# Acyl carrier protein from *Escherichia coli*: sequence changes in an antibody Fv and their predicted effects

Target, acyl carrier protein: MVNREIVMDYILSCLQDLVENGVEIKPDSDLVNDLGLESIKVMDLLMMLEYRFDISIPINILLDVKTPAQLMETLLPWLENK

Starting design, heavy and light chains, each numbered sequentially from its first residue: VH: EVKLEESGGGLVQPGGSMKLSCAASGFTSGGHIMDWVRQSPEKGLEWVAEILKSRRGIAIHYAESVKGRFTVSRDDSKSSVYLQMNSLRAEDTGIYYCSGGFFEYWGQGTLVTVSA VL: QVVLTQSPGIMSASPGEKVTITCSASSSINHVYWFQQKPGTSPKLWIYSTSNLASGVPARFRGSGSGTSYSLTISRMEAEDAATYYCQQISPSTVTFGGGTKLEIK

In silico complex, binder last:
Amino acid sequence: MVNREIVMDYILSCLQDLVENGVEIKPDSDLVNDLGLESIKVMDLLMMLEYRFDISIPINILLDVKTPAQLMETLLPWLENK
Amino acid sequence: EVKLEESGGGLVQPGGSMKLSCAASGFTSGGHIMDWVRQSPEKGLEWVAEILKSRRGIAIHYAESVKGRFTVSRDDSKSSVYLQMNSLRAEDTGIYYCSGGFFEYWGQGTLVTVSA
Amino acid sequence: QVVLTQSPGIMSASPGEKVTITCSASSSINHVYWFQQKPGTSPKLWIYSTSNLASGVPARFRGSGSGTSYSLTISRMEAEDAATYYCQQISPSTVTFGGGTKLEIK
Repeated sequence: MVNREIVMDYILSCLQDLVENGVEIKPDSDLVNDLGLESIKVMDLLMMLEYRFDISIPINILLDVKTPAQLMETLLPWLENK
Repeated sequence: EVKLEESGGGLVQPGGSMKLSCAASGFTSGGHIMDWVRQSPEKGLEWVAEILKSRRGIAIHYAESVKGRFTVSRDDSKSSVYLQMNSLRAEDTGIYYCSGGFFEYWGQGTLVTVSA
Repeated sequence: QVVLTQSPGIMSASPGEKVTITCSASSSINHVYWFQQKPGTSPKLWIYSTSNLASGVPARFRGSGSGTSYSLTISRMEAEDAATYYCQQISPSTVTFGGGTKLEIK
């Protein structure tokens, strides 16, 4: 059972590992501007999600994703490919 | 119907080795991640290890208390996950469960007793 | 590494009583999961993503919390609720359980 709550929980947990201590992480935080993630860290986040949920996502559909909430919404259709 | 069955538990002396098996079937999703969790009266539930096999590759994680002593592995042709336990200690005693489907499914457990 | 501390370790409640079990995290986290376990059986996923009841869980159960403080509440204790409850947190490289709360019926 994979739903938007479980996906969001995992995204935020990954960000807790990737973001500097003391930075507040919210579903609407900007991954780069608020959370300070470099491009390589965003790629790490994607890999963690692809491993966890056994999906493969073309990078080009993520170009406009700026927040954890947007990432979760973008990933949901790919979770249904089974 | 998802089914998980652990086997291989028993009595072993400190310093000894034992291999546990988990036969897994019936997953429609989430079967690519399997975890070992153990239980003792002193500590309750304690996560041990995780093996994840996805289209991106294999990832394996261990609890600090077992790193270097335990090895998890997976054989998809037998629908099985294994836990090789070496250098066993009294504190490794407990019921060992395998769990899958993001912890939604659990086997019935197999007892491991490490005693002189 | 996050440590989950459950409180109380053991408690008793009479039928109809409100029950609250707490799970405290050593540092801020974003979710907990709850498991119910009865003697001689395997744990069962009870509450996922902090507040969502798993399939078949009675509506008298409620999960809540944020940050370092989470709870499982039973609005009116029933005999079948006697069990041990564990909280859990999942991160990319580790999984952590609380020490458990044994809930007994009076």

The structures and effects reported here were computed with a structure prediction model, not measured, and real binding may differ.

## 1. Heavy L52Q and light H31Y

The first design changed the starting design, which served as the initial running best, at two positions. Heavy L52, in CDR-H2, packed against target Y51. Light H31, in CDR-L1, packed against target D9. The complex formed by the target and the binder bearing heavy L52Q and light H31Y is likely tighter than with the running best, so both edits were carried forward. In the model, Q52 made only slight contact with Y51 and R52. Y31 kept the D9 contact and added a hydrogen bond to S13, while light N30 lost its own bond to S13. Heavy H32 gained a bond to the backbone of Y51. Tyrosine offers both an aromatic ring and a polar group, which probably suited the D9/S13 patch, but the two edits were not separated.

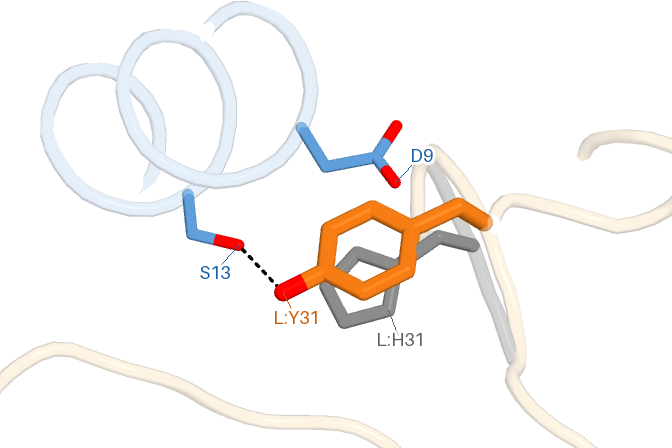
Light H31Y with target residues D9 and S13; the old side chain is gray, the new one orange and the target's residues blue. Here and below, any dashes link polar atoms that lie close in one sampled model; the discussion ignores those that don't recur across predictions.

## 2. Heavy Q52R and light Y31Q

Both positions were edited again. Heavy Q52 lightly touched target Y51 and R52; light Y31 packed on D9 and hydrogen-bonded to S13. Judged against the running best, the heavy Q52R and light Y31Q variant's hold on the target is predicted to be far looser, and neither edit was kept. The model gave no dependable placement, so no new contacts can be read. A likely contributor is charge: heavy R52 would bring a second positive group towards the target's own R52.

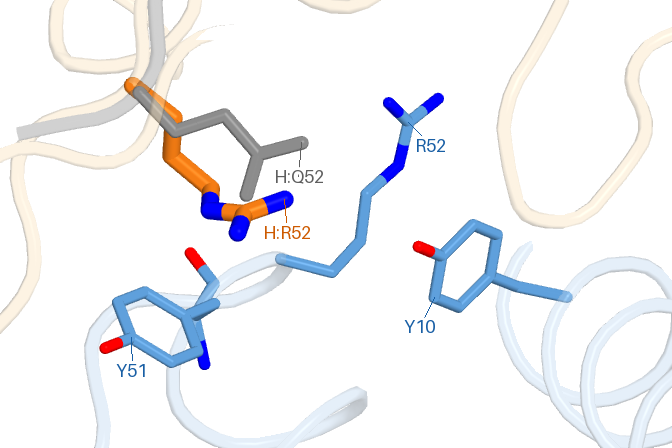
Heavy Q52R laid onto the earlier design's pose, with target residues Y10, Y51 and R52.

## 3. Heavy H32F, E50F, S54F and G57Q

This design placed three phenylalanines and a glutamine in the heavy chain. H32, in CDR-H1, hydrogen-bonded to the backbone of target Y51 and R52 and packed on R52, F53 and D54. In CDR-H2, E50 formed a salt bridge with R52, S54 packed on Y51 and D54, and G57 grazed Y51. The H32F, E50F, S54F and G57Q form of the binder is predicted to grip the target much less tightly, and the running best was retained. The predicted complex was too uncertain to show replacement contacts. Phenylalanine cannot supply the negative charge that E50 had offered R52, which may explain part of the loss; the shares of the four edits are unknown.

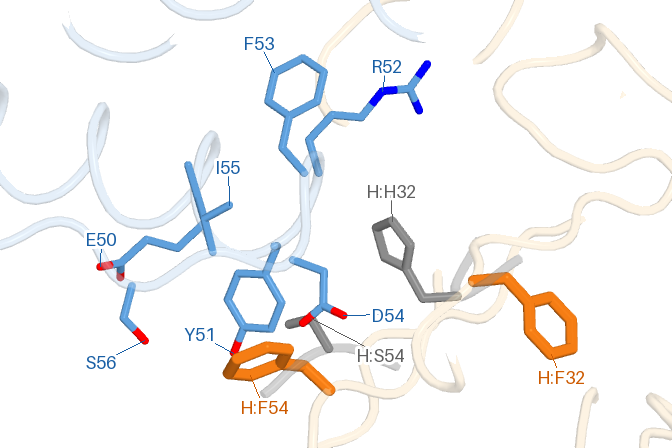
Heavy S54F and H32F laid onto the earlier design's pose, with target residues E50 to S56.

## 4. Heavy H32V and light Y31S, Y48N and P92N

Here one heavy and three light positions changed. Heavy H32 held the backbone of target Y51 and R52, and light Y31 contacted D9 and S13. Light Y48, a framework residue, hydrogen-bonded to N3, and light P92, in CDR-L3, packed on S13, C14, D17 and M48. The complex formed by the target and the binder bearing heavy H32V and light Y31S, Y48N and P92N is likely much looser than with the running best, which stayed in place. No trustworthy interface emerged from the model. Valine lacks the polar side chain that H32 used for its hydrogen bonds, and serine lacks tyrosine's ring, so lost contacts at both sites are a plausible but unseparated cause.

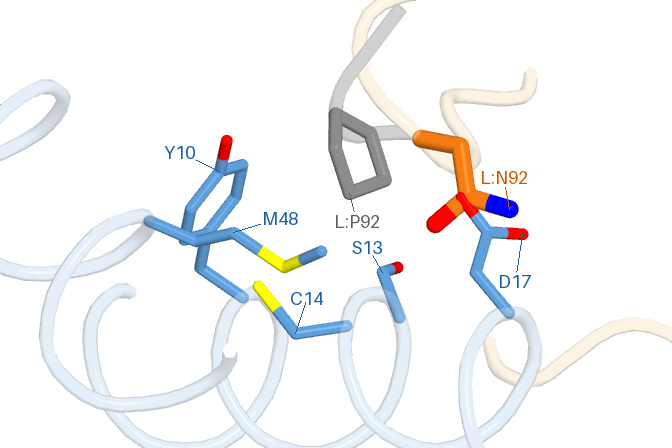
Light P92N laid onto the earlier design's pose, with target residues Y10, S13, C14, D17 and M48.

## 5. Heavy S29Q, E50I, R56Q and E104T

Four heavy-chain positions were edited. S29, in CDR-H1, brushed target M1. E50 paired with R52, while R56, in CDR-H2, formed a salt bridge with the target's E50 and packed on M47, E50 and Y51. E104, in CDR-H3, hydrogen-bonded to the backbone of M1. Judged against the running best, the S29Q, E50I, R56Q and E104T variant's hold on the target is predicted to be far looser, and none of the edits was adopted. The new arrangement could not be placed reliably. Two side chains that had formed salt bridges became uncharged together, which probably mattered, though S29Q and E104T cannot be excluded as causes.

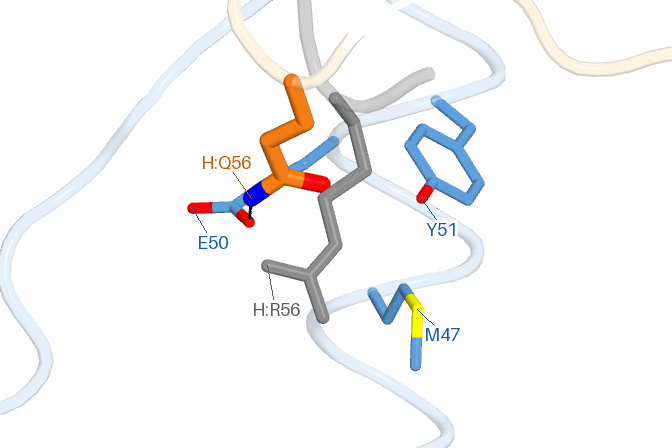
Heavy R56Q with target residues M47, E50 and Y51.

## 6. Heavy F102V and light P92M

Heavy F102, in CDR-H3, packed on target V2, R52 and F53. Light P92 packed on S13, C14, D17 and M48. The heavy F102V and light P92M form of the binder is predicted to grip the target less tightly, so the running best was unchanged. V102 kept only R52. M92 left S13 but reached L18 and made a backbone hydrogen bond to D17, and heavy E104 and light Y48 both gained packing on M1. Because the light chain appeared to gain contacts, the smaller, non-aromatic valine is the likelier weakness, although the pair was not split.

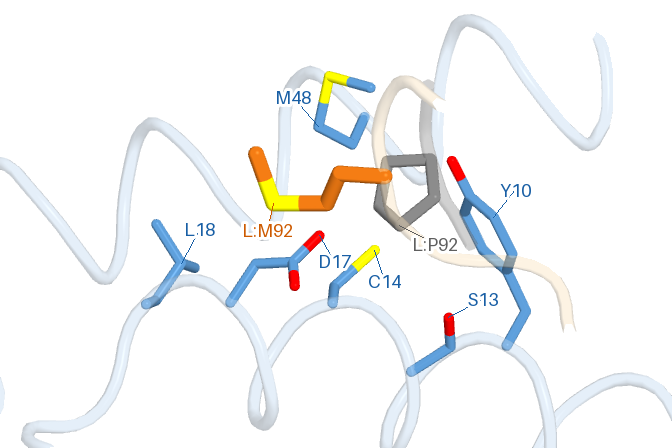
Light P92M with target residues Y10, S13, C14, D17, L18 and M48.

## 7. Heavy R56S, G57L and I58Y and light P92A

Three neighbouring CDR-H2 positions changed along with one in CDR-L3. Heavy R56 bridged to target E50 and packed on M47 and Y51; G57 and I58 only skimmed Y51. Light P92 packed on S13, C14, D17 and M48. The complex formed by the target and the binder bearing heavy R56S, G57L and I58Y and light P92A is likely much looser than with the running best, and the edits were dropped. The model could not fix the binder's position with any assurance. Serine is short and uncharged, so it could not replace R56's salt bridge; the added bulk at 57 and 58 may also have contributed.

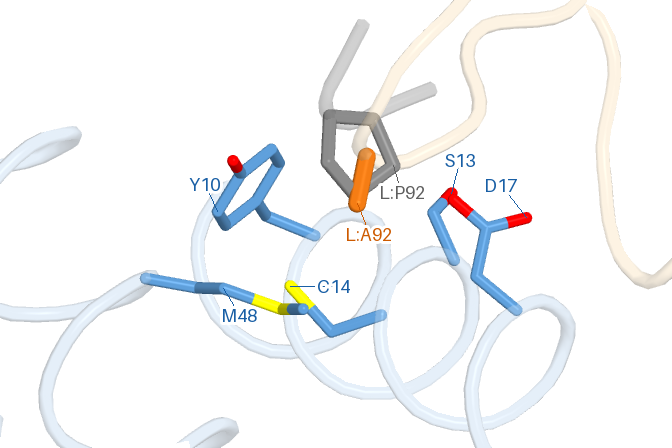
Light P92A with target residues Y10, S13, C14, D17 and M48.

## 8. Heavy R56K

This single edit tested the same CDR-H2 position with another positively charged residue. R56 formed a salt bridge with target E50 and packed on M47, E50 and Y51. Judged against the running best, the R56K variant's hold on the target is predicted to be neither firmer nor looser, and R56 was retained. K56 preserved the salt bridge and the packing on E50 and Y51. It lost M47 but touched S56, and its backbone hydrogen-bonded to Y51. The shared positive charge probably accounts for the even result.

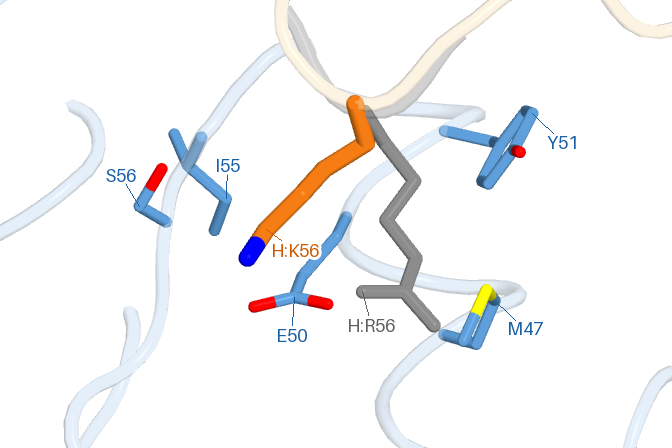
Heavy R56K with target residues M47, E50, Y51, I55 and S56.

## 9. Light S91R

Light S91, in CDR-L3, made only marginal contact with target Y10, S13 and D17. The S91R form of the binder is predicted to grip the target more tightly, and the edit was carried forward. R91 packed on S13 and Q16, hydrogen-bonded to Q16 and formed a salt bridge with D17. Light Y48 also gained packing on M1. As this was a lone edit, the improvement belongs to it, and the new opposite-charge pairing with D17 is the most likely reason.

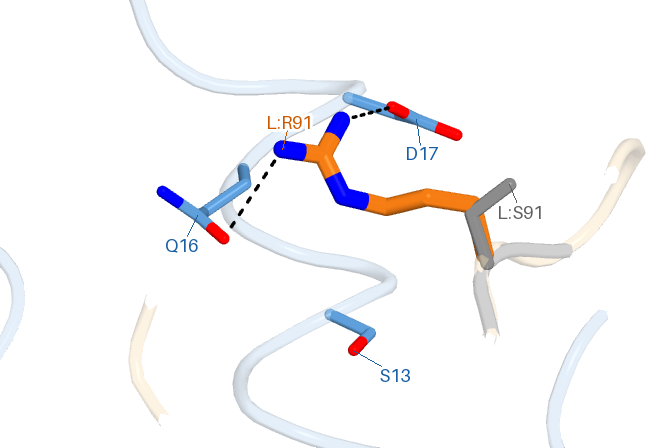
Light S91R with target residues S13, Q16 and D17.

## 10. Heavy I33L

Heavy I33, in CDR-H1, packed on target R52. The complex formed by the target and the binder bearing heavy I33L is likely no different from the running best, which kept I33. L33 packed on R52 as before, while heavy Q52 gained packing on Y51. Isoleucine and leucine are similar in size and equally nonpolar, which fits the unchanged prediction.

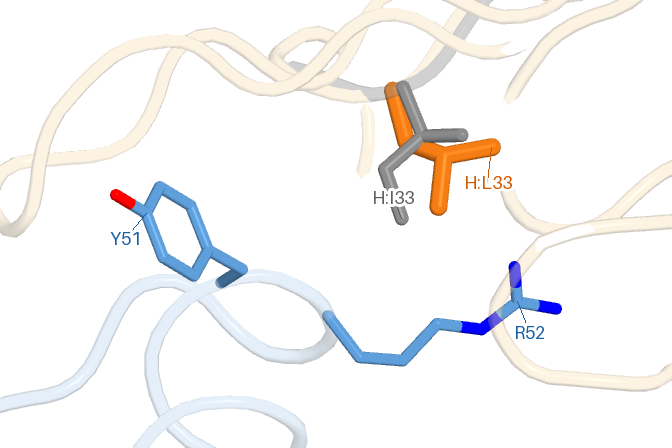
Heavy I33L with target residues Y51 and R52.

## 11. Heavy S54K and R56Y

Both edits lay in CDR-H2. S54 packed on target Y51 and D54, and R56 bridged to E50 while packing on M47 and Y51. Judged against the running best, the S54K and R56Y variant's hold on the target is predicted to be far looser, and both edits were set aside. The contacts could not be resolved with confidence. Tyrosine lacks the positive charge that had paired with E50, a probable cost, but the effect of K54 remains unknown.

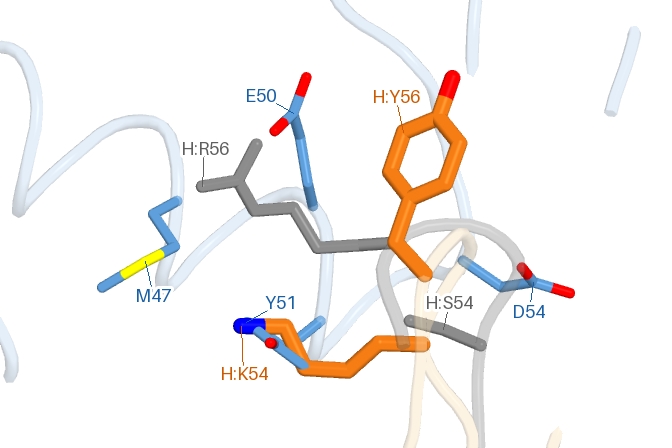
Heavy S54K and R56Y laid onto the earlier design's pose, with target residues M47, E50, Y51 and D54.

## 12. Heavy R56K, with light R91 present

R56K was repeated on the running best that now carried light R91. Heavy R56 again paired with target E50 and packed on M47 and Y51. The R56K form of the binder is predicted to grip the target just as tightly, and R56 stayed. K56 kept the salt bridge and its packing on E50 and Y51, lost M47 and made a backbone hydrogen bond to Y51. As before, conserved charge is the likely reason.

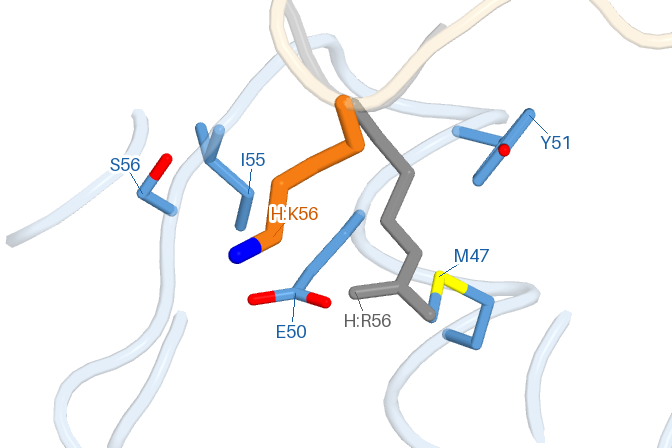
Heavy R56K with target residues M47, E50, Y51, I55 and S56.

## 13. Heavy K53Q

Heavy K53 sat in CDR-H2 but had no lasting contact with the target. The complex formed by the target and the binder bearing heavy K53Q is likely no different from the running best, and K53 was kept. Q53 made no lasting contact either, so exchanging the side chain probably had little to disturb.

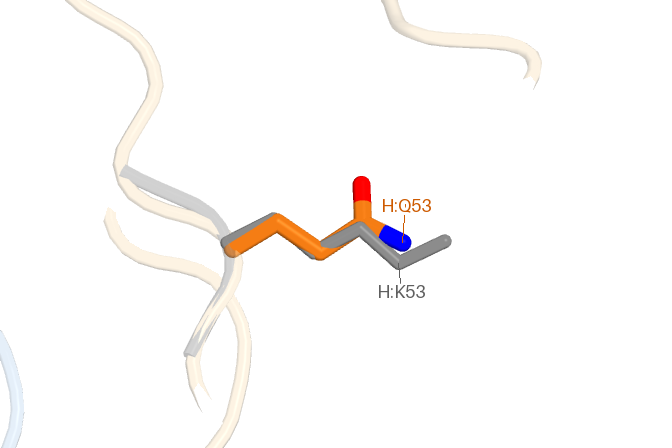
Heavy K53Q; no target residue is close enough to be drawn.

## 14. Heavy I33L, K53Q and R56K and light S93K

Three edits already examined singly were joined by a new one. Heavy I33 packed on target R52, K53 touched nothing steadily, and R56 bridged to E50. Light S93, in CDR-L3, just reached D17. Judged against the running best, the heavy I33L, K53Q and R56K and light S93K variant's hold on the target is predicted to be firmer, and all four edits were carried forward. L33 still packed on R52, and K56 kept its salt bridge while adding S56 and a backbone hydrogen bond to Y51. Heavy Q52 now bonded to the backbone of R52, and light Y33 packed on D9, though light Y48 lost M1. Neither Q53 nor K93 held a steady contact. The three heavy edits had each been neutral alone, so the gain may come from S93K or from the combination; the contacts do not settle which.

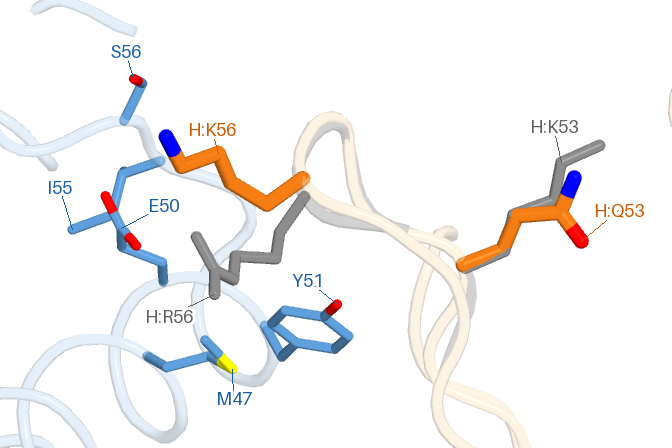
Heavy R56K and K53Q with target residues M47, E50, Y51, I55 and S56.

## 15. Heavy S54G and R55K and light I90S and R91S

Heavy S54 packed on target Y51 and D54. Heavy R55, also in CDR-H2, formed a salt bridge with D54, bonded to it through both backbone and side chain, and packed on I55, despite lying near the like-charged K82. In CDR-L3, light I90 packed on Y10 and made a backbone hydrogen bond to S13, and R91 engaged S13, Q16 and D17. The heavy S54G and R55K and light I90S and R91S form of the binder is predicted to grip the target much less tightly, and the running best held. G54 barely met D54, and K55 kept its backbone bond but lost the salt bridge. S90 kept only its backbone bond, and S91 merely touched S13. Losing two salt bridges at once is a likely cause, with no single edit identified.

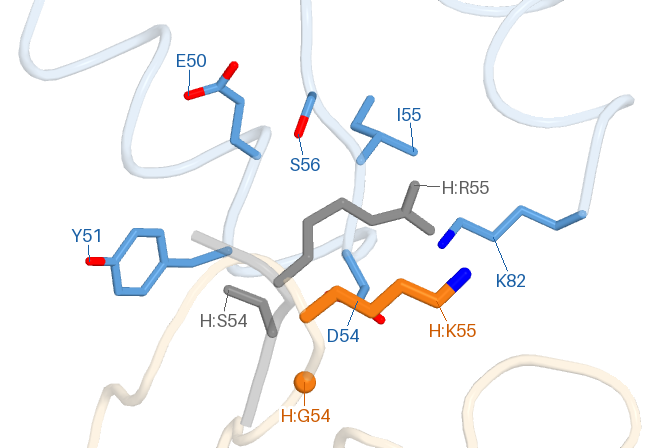
Heavy R55K and S54G with target residues E50, Y51, D54, I55, S56 and K82.

## 16. Heavy G31Y and K56R and light Y31Q and R91S

Heavy G31, in CDR-H1, had no steady contact, and heavy K56 bridged to target E50. Light Y31 packed on D9 and bonded to S13, and light R91 held S13, Q16 and D17. The complex formed by the target and the binder bearing heavy G31Y and K56R and light Y31Q and R91S is likely much looser than with the running best, which was left unaltered. Heavy Y31 still touched nothing steadily, and R56 preserved the salt bridge. Light Q31 lost its bond to S13, S91 lost the D17 pairing, and light Q89 also let go of S13. The weakening therefore probably arose mainly in the light chain, where polar and charged contacts disappeared.

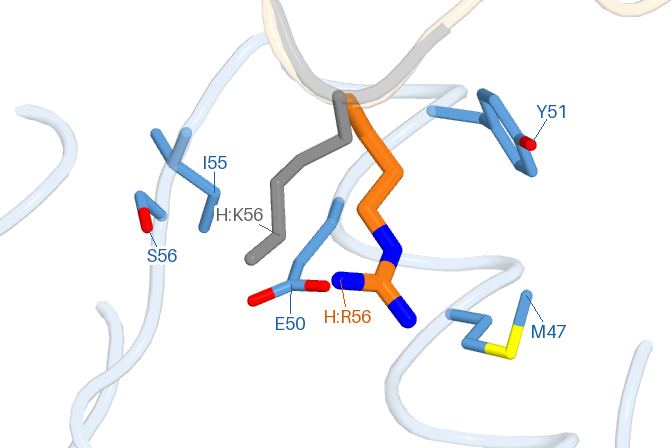
Heavy K56R with target residues M47, E50, Y51, I55 and S56.

## 17. Heavy Q52R and K56R and light I90S and R91S

Heavy Q52 now packed on target R52 and bonded to its backbone, and K56 bridged to E50. Light I90 packed on Y10, and light R91 paired with D17. Judged against the running best, the heavy Q52R and K56R and light I90S and R91S variant's hold on the target is predicted to be far looser, and no edit was retained. The model offered no reliable view of the altered contacts. Like charges at heavy R52 and target R52, together with the loss of R91's charge, may be responsible, but the edits were not separated.

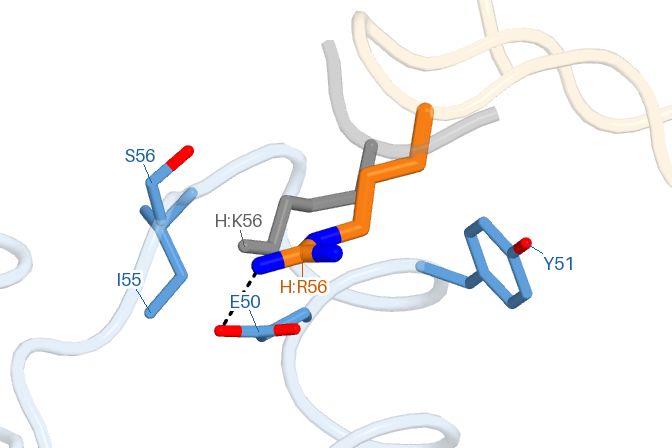
Heavy K56R with target residues E50, Y51, I55 and S56.

## 18. Heavy L33S, R55W and K56H and light I90T

Heavy L33 packed on target R52, R55 paired with D54, and K56 paired with E50. Light I90 packed on Y10 and made a backbone hydrogen bond to S13. The heavy L33S, R55W and K56H and light I90T form of the binder is predicted to grip the target much less tightly, and the running best stood. S33 lost R52. W55 gave up D54 for packing on E50 and S56 and a bond to the backbone of I55. H56 kept a hydrogen bond to E50 but no salt bridge, and T90 lost Y10. Heavy E50 also lost its salt bridge with R52. The broad loss of charge pairing is the likeliest reason.

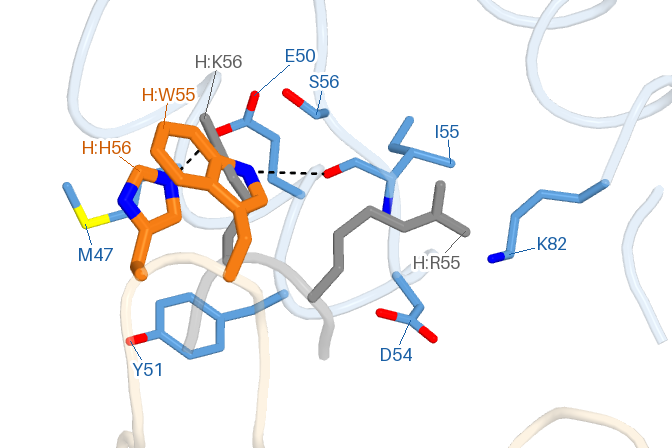
Heavy R55W and K56H with target residues M47, E50, Y51, D54, I55, S56 and K82.

The overall best was the design bearing heavy I33L, L52Q, K53Q and R56K and light H31Y, S91R and S93K. Its hold on the target is predicted to be far firmer than that of the starting design.

Final design, heavy and light chains: VH: EVKLEESGGGLVQPGGSMKLSCAASGFTSGGHLMDWVRQSPEKGLEWVAEIQQSRKGIAIHYAESVKGRFTVSRDDSKSSVYLQMNSLRAEDTGIYYCSGGFFEYWGQGTLVTVSA VL: QVVLTQSPGIMSASPGEKVTITCSASSSINYVYWFQQKPGTSPKLWIYSTSNLASGVPARFRGSGSGTSYSLTISRMEAEDAATYYCQQIRPKTVTFGGGTKLEIK

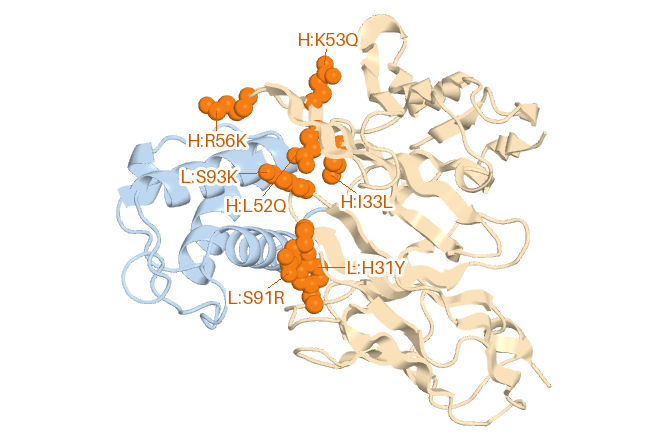
The whole final complex, with the target pale blue, the binder pale orange and the side chains that differ from the start shown as orange spheres.

## What this target wants from a binder

The predictions favor charges matched to the target's own. The clearest case is light 91, where arginine, tested alone, was favored beside D17. Heavy 56 wants a positive side chain facing E50: lysine and arginine were interchangeable, while glutamine, serine, tyrosine and histidine appeared only in much weaker combinations. Heavy E50, facing R52, and heavy R55, facing D54, also look worth keeping, though their replacements were never tested alone.

Around these pairs, the predictions favor a polar, uncharged glutamine at heavy 52, since arginine there featured in two much weaker designs. They favor tyrosine at light 31, near D9 and S13, over glutamine or serine. Heavy H32 and S54 are best left alone on present evidence. Nonpolar side chains suit heavy 33, where isoleucine and leucine were equivalent, and light 90, against Y10. Heavy F102 and light P92 also appear worth retaining. Most of this evidence comes from grouped edits, so it is suggestive rather than settled.

Heavy 53 seems free to vary, and the value of lysine at light 93 is unresolved. What to avoid is removing a salt-bridge partner, placing positive charge against R52, or changing several contact residues at once.